The surface this binder covers is a largely nonpolar patch on a rosid MD-2-related lipid-recognition domain-containing protein. It runs from a pair of strands and their connecting turn to a neighboring loop rich in proline, with aromatic side chains along the way. The binder, a helical miniprotein of 63 residues, lays its first two helices across it.

Target sequence: MDFPKLNILLCLSIFLLSSFRAHAKVEFDYCDKKANYDVKVSAVEISPEPVVSGKPATFKIKASSGQAISGGKLVIAVSYLGIPVRTENHDFCEEVSSCPVASGDFVISHTQTLPSFTPPGSYTLKMTLKDNKNELLTCIKFSFKIQFGSMVSDA

Starting binder: SELLEIVQQLLNYIDENPEKVAKVLRIFLKFYRKNGGSERDIRMLEMALEKVERRIERKKARQ

Folding the sequences together gives this model.
């Protein structure tokens, strides 16, 4: 009995669609919706989604600037139930492919591993970017979900 | 430790909203107990929660 070519293509398509869910697009807000930020954010992506405690998670922020950025500080604050549980300060140049960042499009990429016993649920990340003169370039907020590692069915 | 940093961060908010800090600590403590957290980590969460609850009681006693 021959396997129909259409059935094989359908199986491959379903498998590929499952893979696409690993790069979830996340809705974000600017911290001040009335501000004219020098750095514009176009997308936030999280991998994996949901985040699994005790395993690495990568946050990618697709952005653009009208001017070159020679350096700065990236402040990441994570909150649970409206209370900050973690605040980190990072060198901007370590979170991008290279510095200086030319005018135009760039990606901020931050990878972090949360503690293994992080309670599952919805968390909020606030990202603040300031330049070397401590002037605010952008500020965004977005929510993401954490799962506890032992509750993930794909062992 | 990663948990120590989280607990320290939570305690920075004890004056602003001690009731919410206590709620978060109770969720962490319950979760650690249920899932086999270390005795050291459980004790750290218990001590932090006790501190926050004493602050809540002092606040009520002054009213």

All structures and outcomes here are predicted by a model, and none has been checked by experiment. Each variant is made from, and compared with, the working design, meaning the best one so far. Replacements are always in the binder, and every residue numbered 80 or higher belongs to the target.

What does V24M do in the second helix, where the binder's valine rests against the target's Tyr80 and Leu81? Computed binding goes down sharply. Methionine keeps those partners and reaches Ile83, but in the first helix Gln9 loses Pro84 and Leu10 loses Val85. The longer side chain may be nudging that helix away from the target.

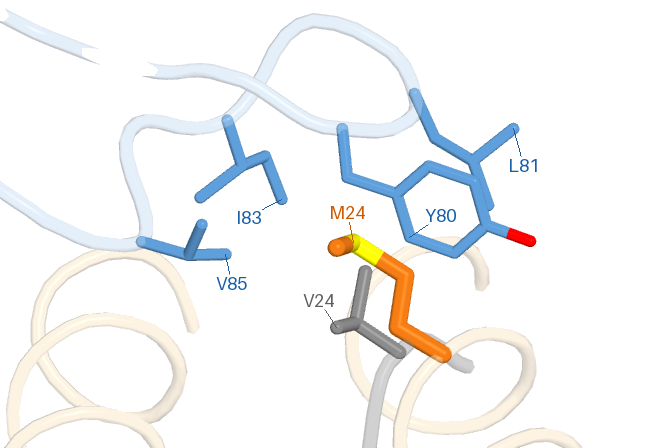
V24M beside the target's Tyr80, Leu81, Ile83 and Val85, with the old side chain gray, the new one orange and target residues blue. Each close-up shows one of several predicted models, with close polar atoms joined by dashes; the description keeps to bonds found in a majority of the models.

How does Q9P fare, given that this first-helix glutamine lies on Pro84 and Val85 and hydrogen-bonds to Thr87? It sends computed binding far down. Proline only grazes Pro84, and since it lacks a backbone amide hydrogen, it probably disturbs the helix too.

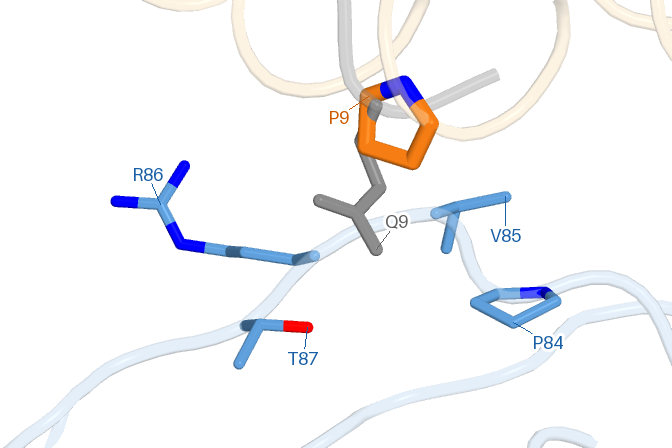
Q9P with the target's Pro84, Val85, Arg86 and Thr87.

Lys20, early in the second helix, touches Ile83 and hydrogen-bonds to the backbone of Leu81. What happens with K20F? Computed binding drops steeply, and the model cannot place the binder reliably. A rigid ring may suit the target's exposed turn less well than a flexible chain with a polar tip.

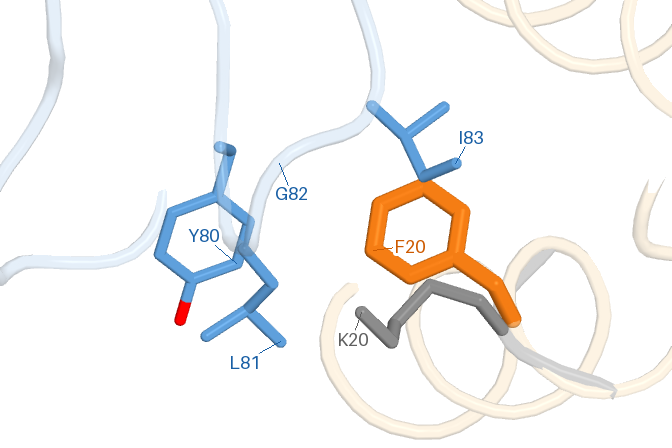
K20F laid onto the earlier pose, near the target's Tyr80, Leu81, Gly82 and Ile83.

What about I6D+F28L+G36L? Ile6 sits against Val85, Phe28 against Tyr80 and Pro119, and the loop residue Gly36 just brushes Phe117. Computed binding goes a long way down, with no dependable arrangement of the complex. A charge beside nonpolar Val85 and the loss of an aromatic ring are both plausible causes, but their shares cannot be separated.

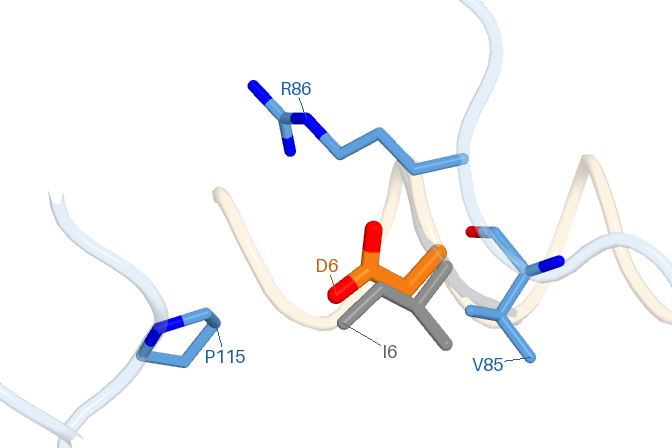
I6D laid onto the earlier pose, with the target's Val85, Arg86 and Pro115.

And F28V alone, at the second-helix position that meets Tyr80 and Pro119? The result is a large fall in computed binding. Valine scarcely reaches Pro119 and misses Tyr80, while the binder's Glu5 loses its salt bridge to Arg86. The small side chain probably leaves a gap that the ring filled.

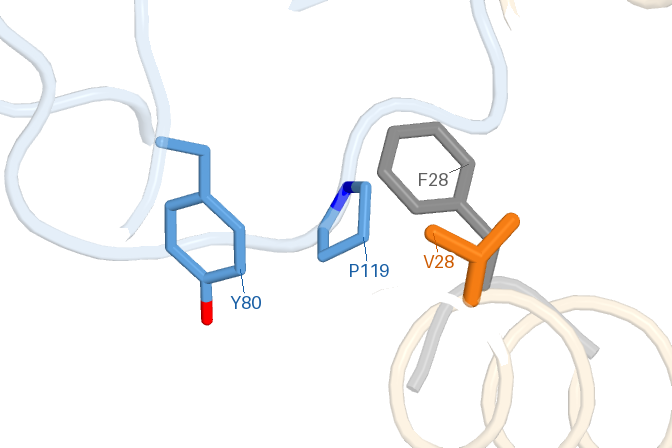
F28V with the target's Tyr80 and Pro119.

What comes of G36L by itself, in the loop after the second helix, at the fringe of Phe117? Computed binding goes down, though less drastically. Leucine finds no lasting partner on the target. Glycine can adopt backbone angles that leucine resists, so the cost may lie in ending the helix.

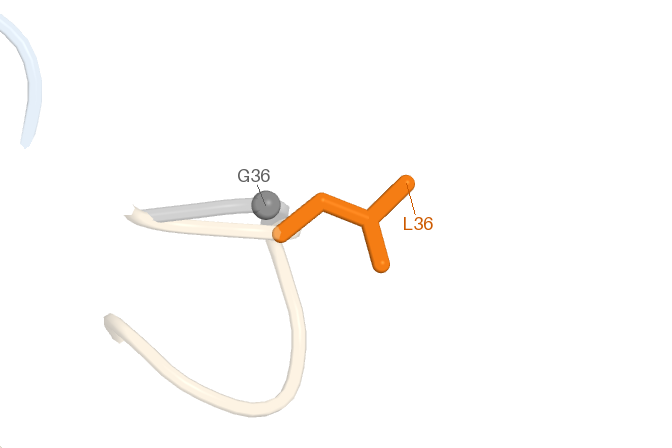
G36L, with no target residue near enough to be drawn.

Ile6 contacts Val85, Phe28 contacts Tyr80 and Pro119, and Phe31 nestles among Phe117, Thr118, Pro119, Pro120 and Phe148. Where does I6V+F28W+F31L lead? To much lower computed binding. Val6 hardly meets Val85, Trp28 trades Tyr80 for Val85, and Leu31 retains only Pro119 and Phe148. The binder gains contacts with Phe117 and Met151, but Ile27 loses its partners and the Glu5 salt bridge breaks. Together the replacements seem to reseat the helices less snugly.

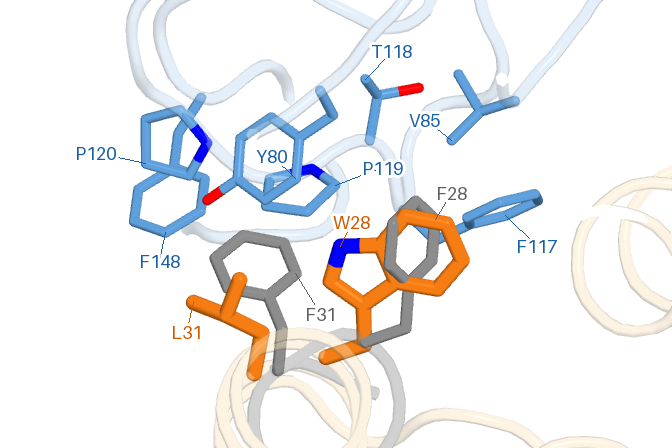
F31L and F28W with the target's Tyr80, Val85, Phe117 through Pro120, and Phe148.

How does the target take E2K+F28E+F31I, which changes a glutamate lying on Pro115 and both phenylalanines facing Pro119? Computed binding falls heavily, and no trustworthy pose emerges. Removing both rings while bringing a carboxylate to a nonpolar surface is a likely explanation, though no replacement is isolated.

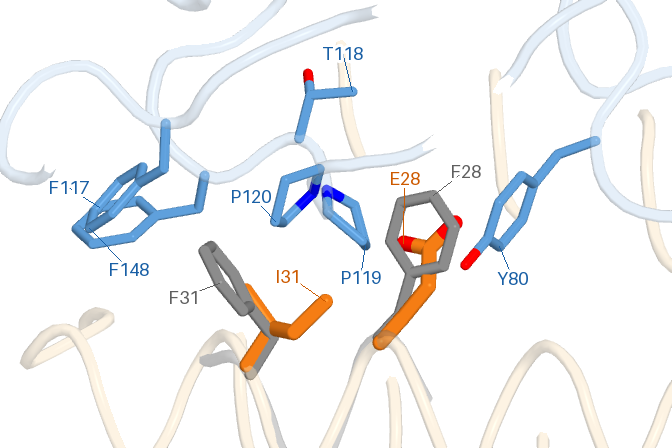
F31I and F28E laid onto the earlier pose, with the target's Tyr80, Phe117 through Pro120, and Phe148.

What follows from E2M, at the start of the first helix beside Pro115? Computed binding holds about level. Methionine lies along Arg86 and Leu114 as well as Pro115, but nonpolar contact at this edge apparently adds little.

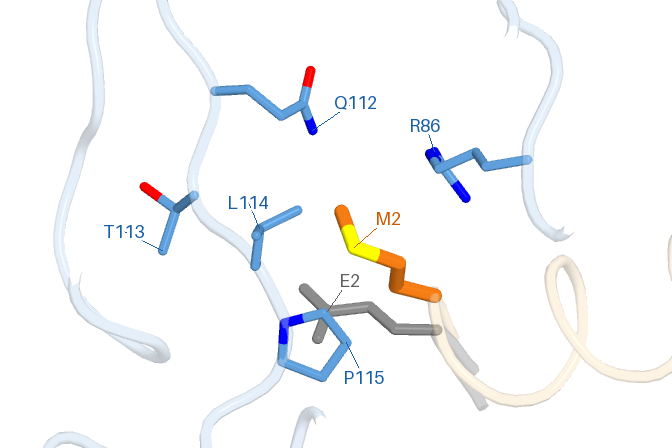
E2M with the target's Arg86 and Gln112 through Pro115.

What does E2D+N35R bring, with Glu2 on Pro115 and Asn35, at the end of the second helix, on Phe117 and Phe148? There is little change in computed binding. Asp2 keeps Pro115 and forms a salt bridge with Arg86, and Arg35 keeps both rings. An exposed ion pair may earn too little to outweigh the water it displaces.

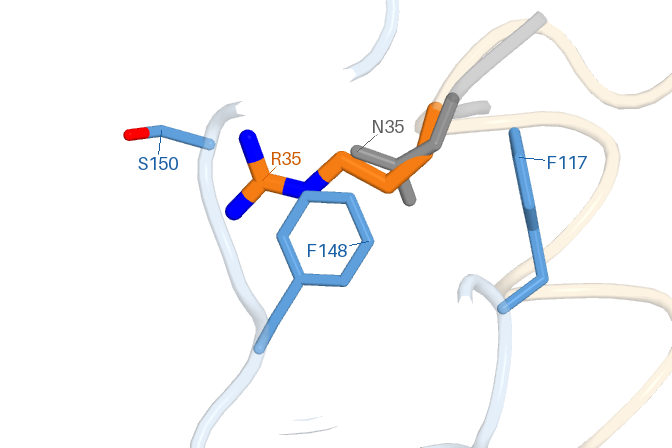
N35R with the target's Phe117, Phe148 and Ser150.

Glu5 pairs with the target's Arg86, and its neighbor Ile6 leans on Val85. What is the effect of E5D+I6K? Down goes computed binding, by a wide margin. Asp5 holds no stable contact, and Lys6 merely skims Val85, Pro115 and Thr118. The binder's Gln9, Lys20 and Ile27 also lose contacts. A charge at position 6 may unsettle the nonpolar packing, although the shortened acid could contribute.

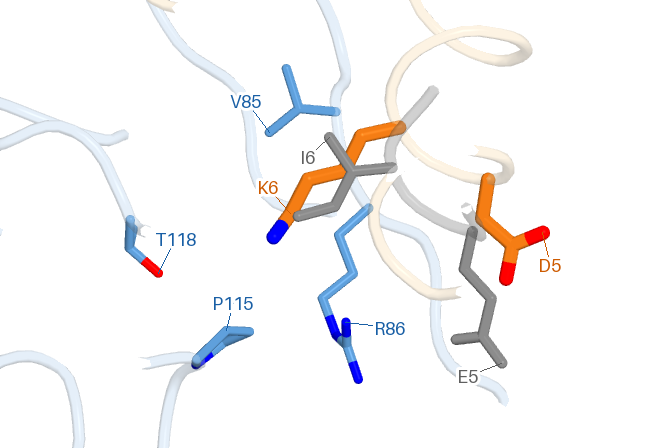
I6K and E5D with the target's Val85, Arg86, Pro115 and Thr118.

How does I27T+Y32E+N35S turn out? Along the second helix, Ile27 touches Tyr80 and Pro119, Tyr32 touches Phe117, and Asn35 touches Phe117 and Phe148. Computed binding stays roughly where it was. Thr27 keeps both partners, Glu32 only brushes Phe117, Ser35 keeps Phe148, and the Lys20 hydrogen bond disappears. The binder's Glu2, Leu3 and Ile6 now reach Phe117, perhaps making up the difference.

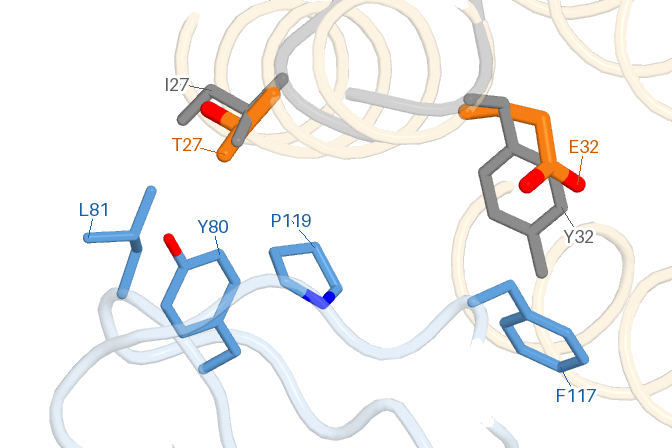
I27T and Y32E with the target's Tyr80, Leu81, Phe117 and Pro119.

What happens with I6T+Q9V, where Ile6 meets Val85 and Gln9 meets Pro84, Val85 and Thr87? Computed binding goes up, and this becomes the working design. Thr6 stays on Val85 and hydrogen-bonds to its backbone, while Val9 covers Pro84 and Val85. The Thr87 hydrogen bond, the Glu5 salt bridge and the contact of Phe28 with Tyr80 are all lost. Compact, branched side chains may fit closely against this strand, but the gain belongs to the pair.

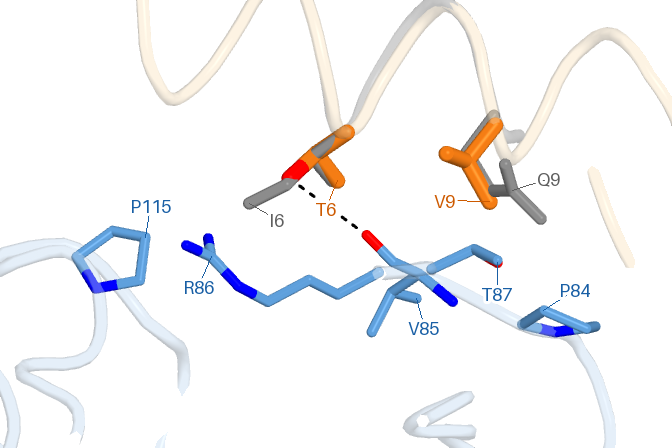
Q9V and I6T with the target's Pro84 through Thr87, and Pro115.

What difference does L10I make, next along that helix, where leucine contacts Ile83 and Val85? It raises computed binding and is carried forward. Isoleucine has the same partners, and Thr6 actually loses its hydrogen bond, so the contacts do not explain the gain. Branching nearer the backbone may simply fit better.

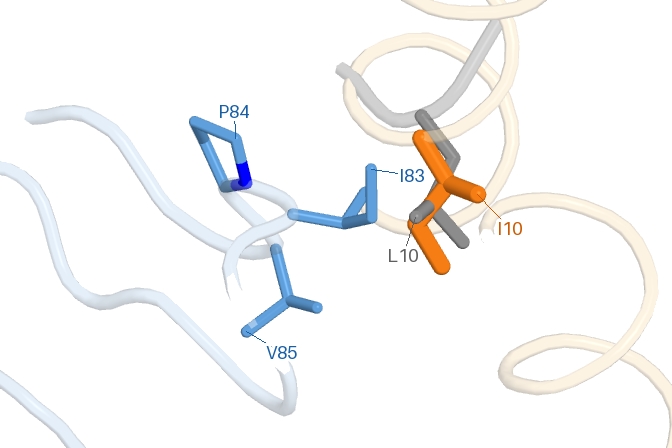
L10I with the target's Ile83, Pro84 and Val85.

Glu2 still rests on Pro115, and Val9 on Pro84 and Val85. What does E2R+V9I do? It leaves computed binding essentially unchanged, so the working design stays. Arg2 forms a salt bridge with Glu88 but lies near the like-charged Arg86, effects that may cancel. Ile9 extends to Arg86 and the Thr6 hydrogen bond returns, without net benefit.

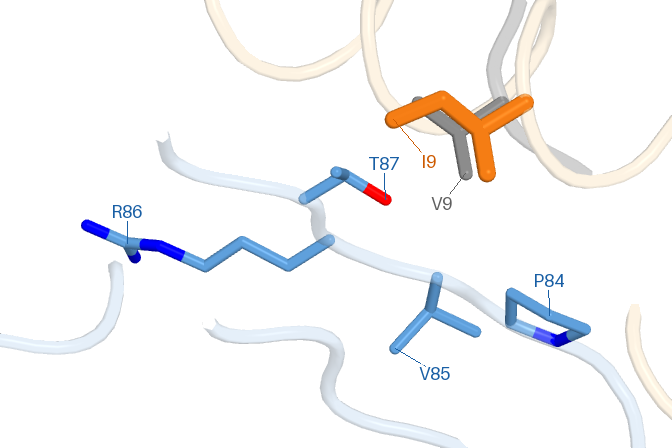
V9I with the target's Pro84, Val85, Arg86 and Thr87.

What of E2L+I10F+K23A, replacing the residues that touch Pro115, the Ile83 and Val85 pair, and Leu81, respectively? Computed binding goes down markedly. Leu2 and Phe10 keep their partners, while Ala23 lets go of Leu81. The Glu5 salt bridge, the Thr6 hydrogen bond and the Phe28 contact with Tyr80 all return, yet fail to compensate. An ill-fitting ring at position 10 or an uncovered Leu81 could be responsible.

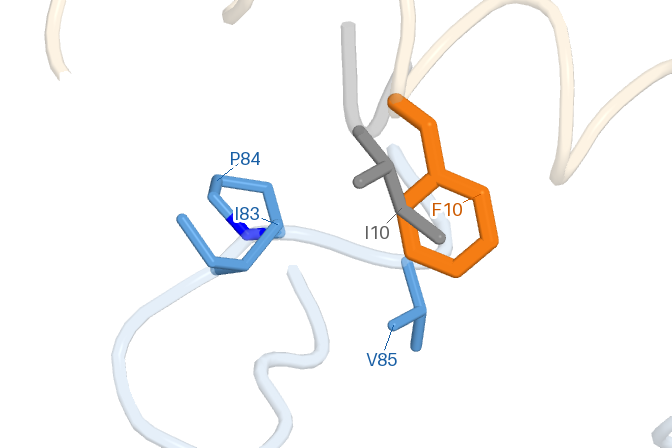
I10F with the target's Ile83, Pro84 and Val85.

In the working design, Thr6 contacts Val85, Ile27 contacts Tyr80, and Phe28 contacts Val85 and Pro119. How does T6K+I27L+F28L fare? Computed binding plunges, and the binder's placement becomes uncertain. As in earlier variants, a charge at position 6 comes with the loss of Phe28, and either could be costly.

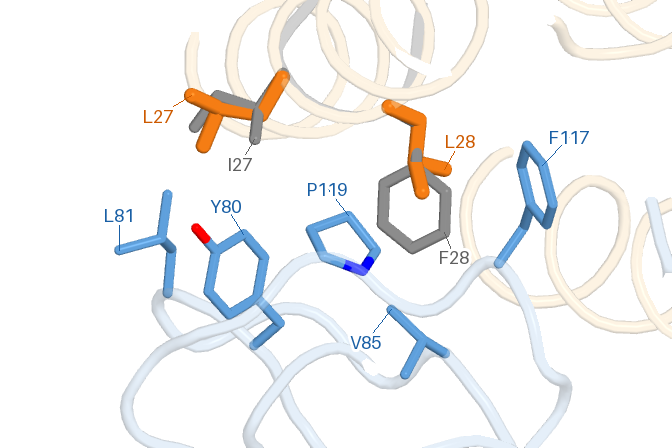
F28L and I27L laid onto the earlier pose, with the target's Tyr80, Leu81, Val85, Phe117 and Pro119.

What is the outcome of I10H+N35A+D41E? Ile10 lies on Ile83 and Val85, Asn35 on Phe148, and Asp41, in the third helix, has no steady partner on the target. Computed binding ends up far lower. His10 keeps its neighbors, Ala35 touches Phe117 and Phe148, and Glu41 stays clear. Phe28 regains Tyr80, but Glu2 loses Pro115, Val9 loses Val85 and Phe31 loses Phe117. The polar ring between nonpolar side chains is the likeliest suspect, though it is not tried alone.

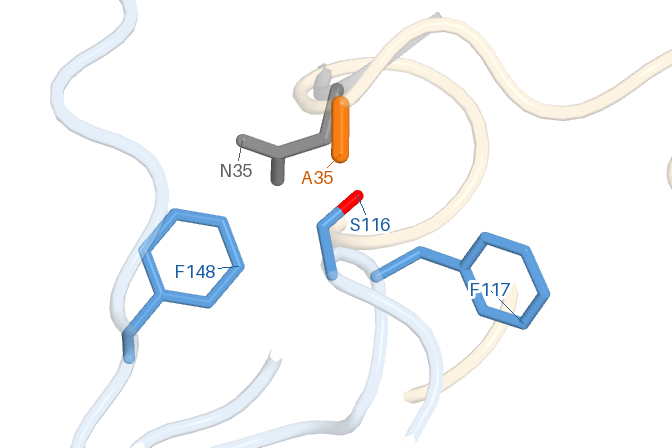
N35A, with the old binder laid onto the new pose, beside the target's Ser116, Phe117 and Phe148.

Asn17, in the loop between the first two helices, makes no regular target contact; Lys20 touches Leu81 and Ile83 and hydrogen-bonds to the Leu81 backbone; and Tyr32 meets Phe117. Where does N17R+K20R+Y32L lead? Computed binding goes up, and all three replacements are kept. Arg17 lies on Ile83 and hydrogen-bonds to the backbone of Gly82. Arg20 keeps the packing without the hydrogen bond, and Leu32 stays on Phe117. The binder's Glu2 and Leu3 also reach Phe117, and Glu2 pairs with Arg86. Fuller coverage of the target's turn may help, though credit cannot be divided.

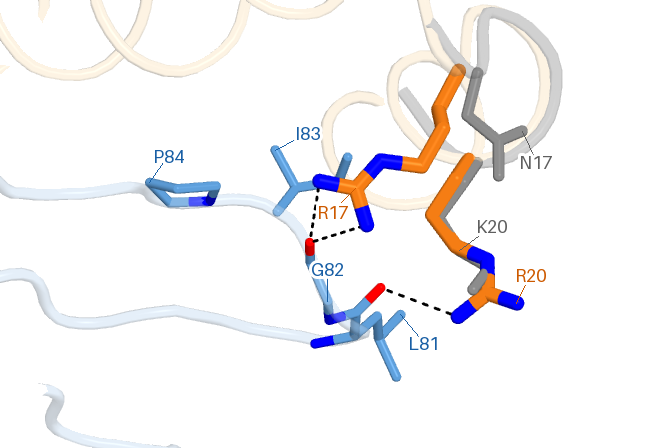
K20R and N17R with the target's Leu81, Gly82, Ile83 and Pro84.

The best design overall thus carries I6T+Q9V+L10I+N17R+K20R+Y32L. Its computed binding is far above that of the start, and its interface is predicted with confidence.

Final binder: SELLETVQVILNYIDERPERVAKVLRIFLKFLRKNGGSERDIRMLEMALEKVERRIERKKARQ

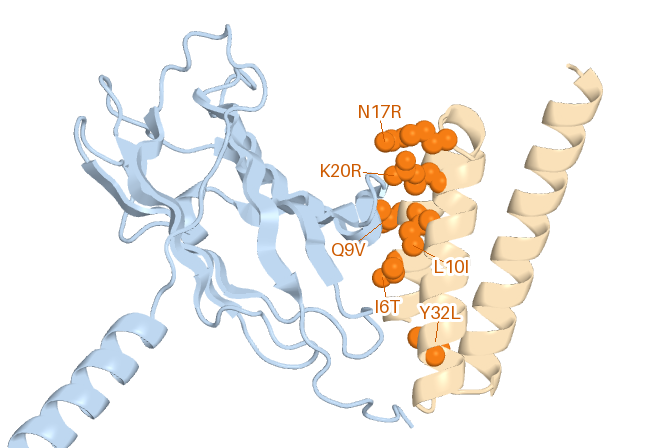
The whole final complex, with the target pale blue, the binder pale orange and side chains that differ from the start as orange spheres.

What, then, does this target want from a binder? Along its Ile83 to Val85 strand, the predictions favor compact, uncharged, branched side chains: threonine at binder position 6, valine or isoleucine at 9, and isoleucine at 10. At its Leu81 and Gly82 turn, they favor long side chains with polar tips, as in Arg17, Arg20 and Lys23, alongside a small Val24. Against Pro119 and the surrounding rings, they favor keeping Phe28 and Phe31. The evidence is most direct for positions 10, 24 and 28, where single replacements shift computed binding.

Binder positions 2, 27, 32 and 35 appear more forgiving, and salt bridges to Arg86 do not track the predicted gains. The predictions argue against proline at 9, phenylalanine at 20, methionine at 24, valine at 28 and leucine in place of Gly36. With less certainty, since these come only in combinations, they also disfavor a charge at 6, a ring at 10 and other substitutes for Phe28 or Phe31.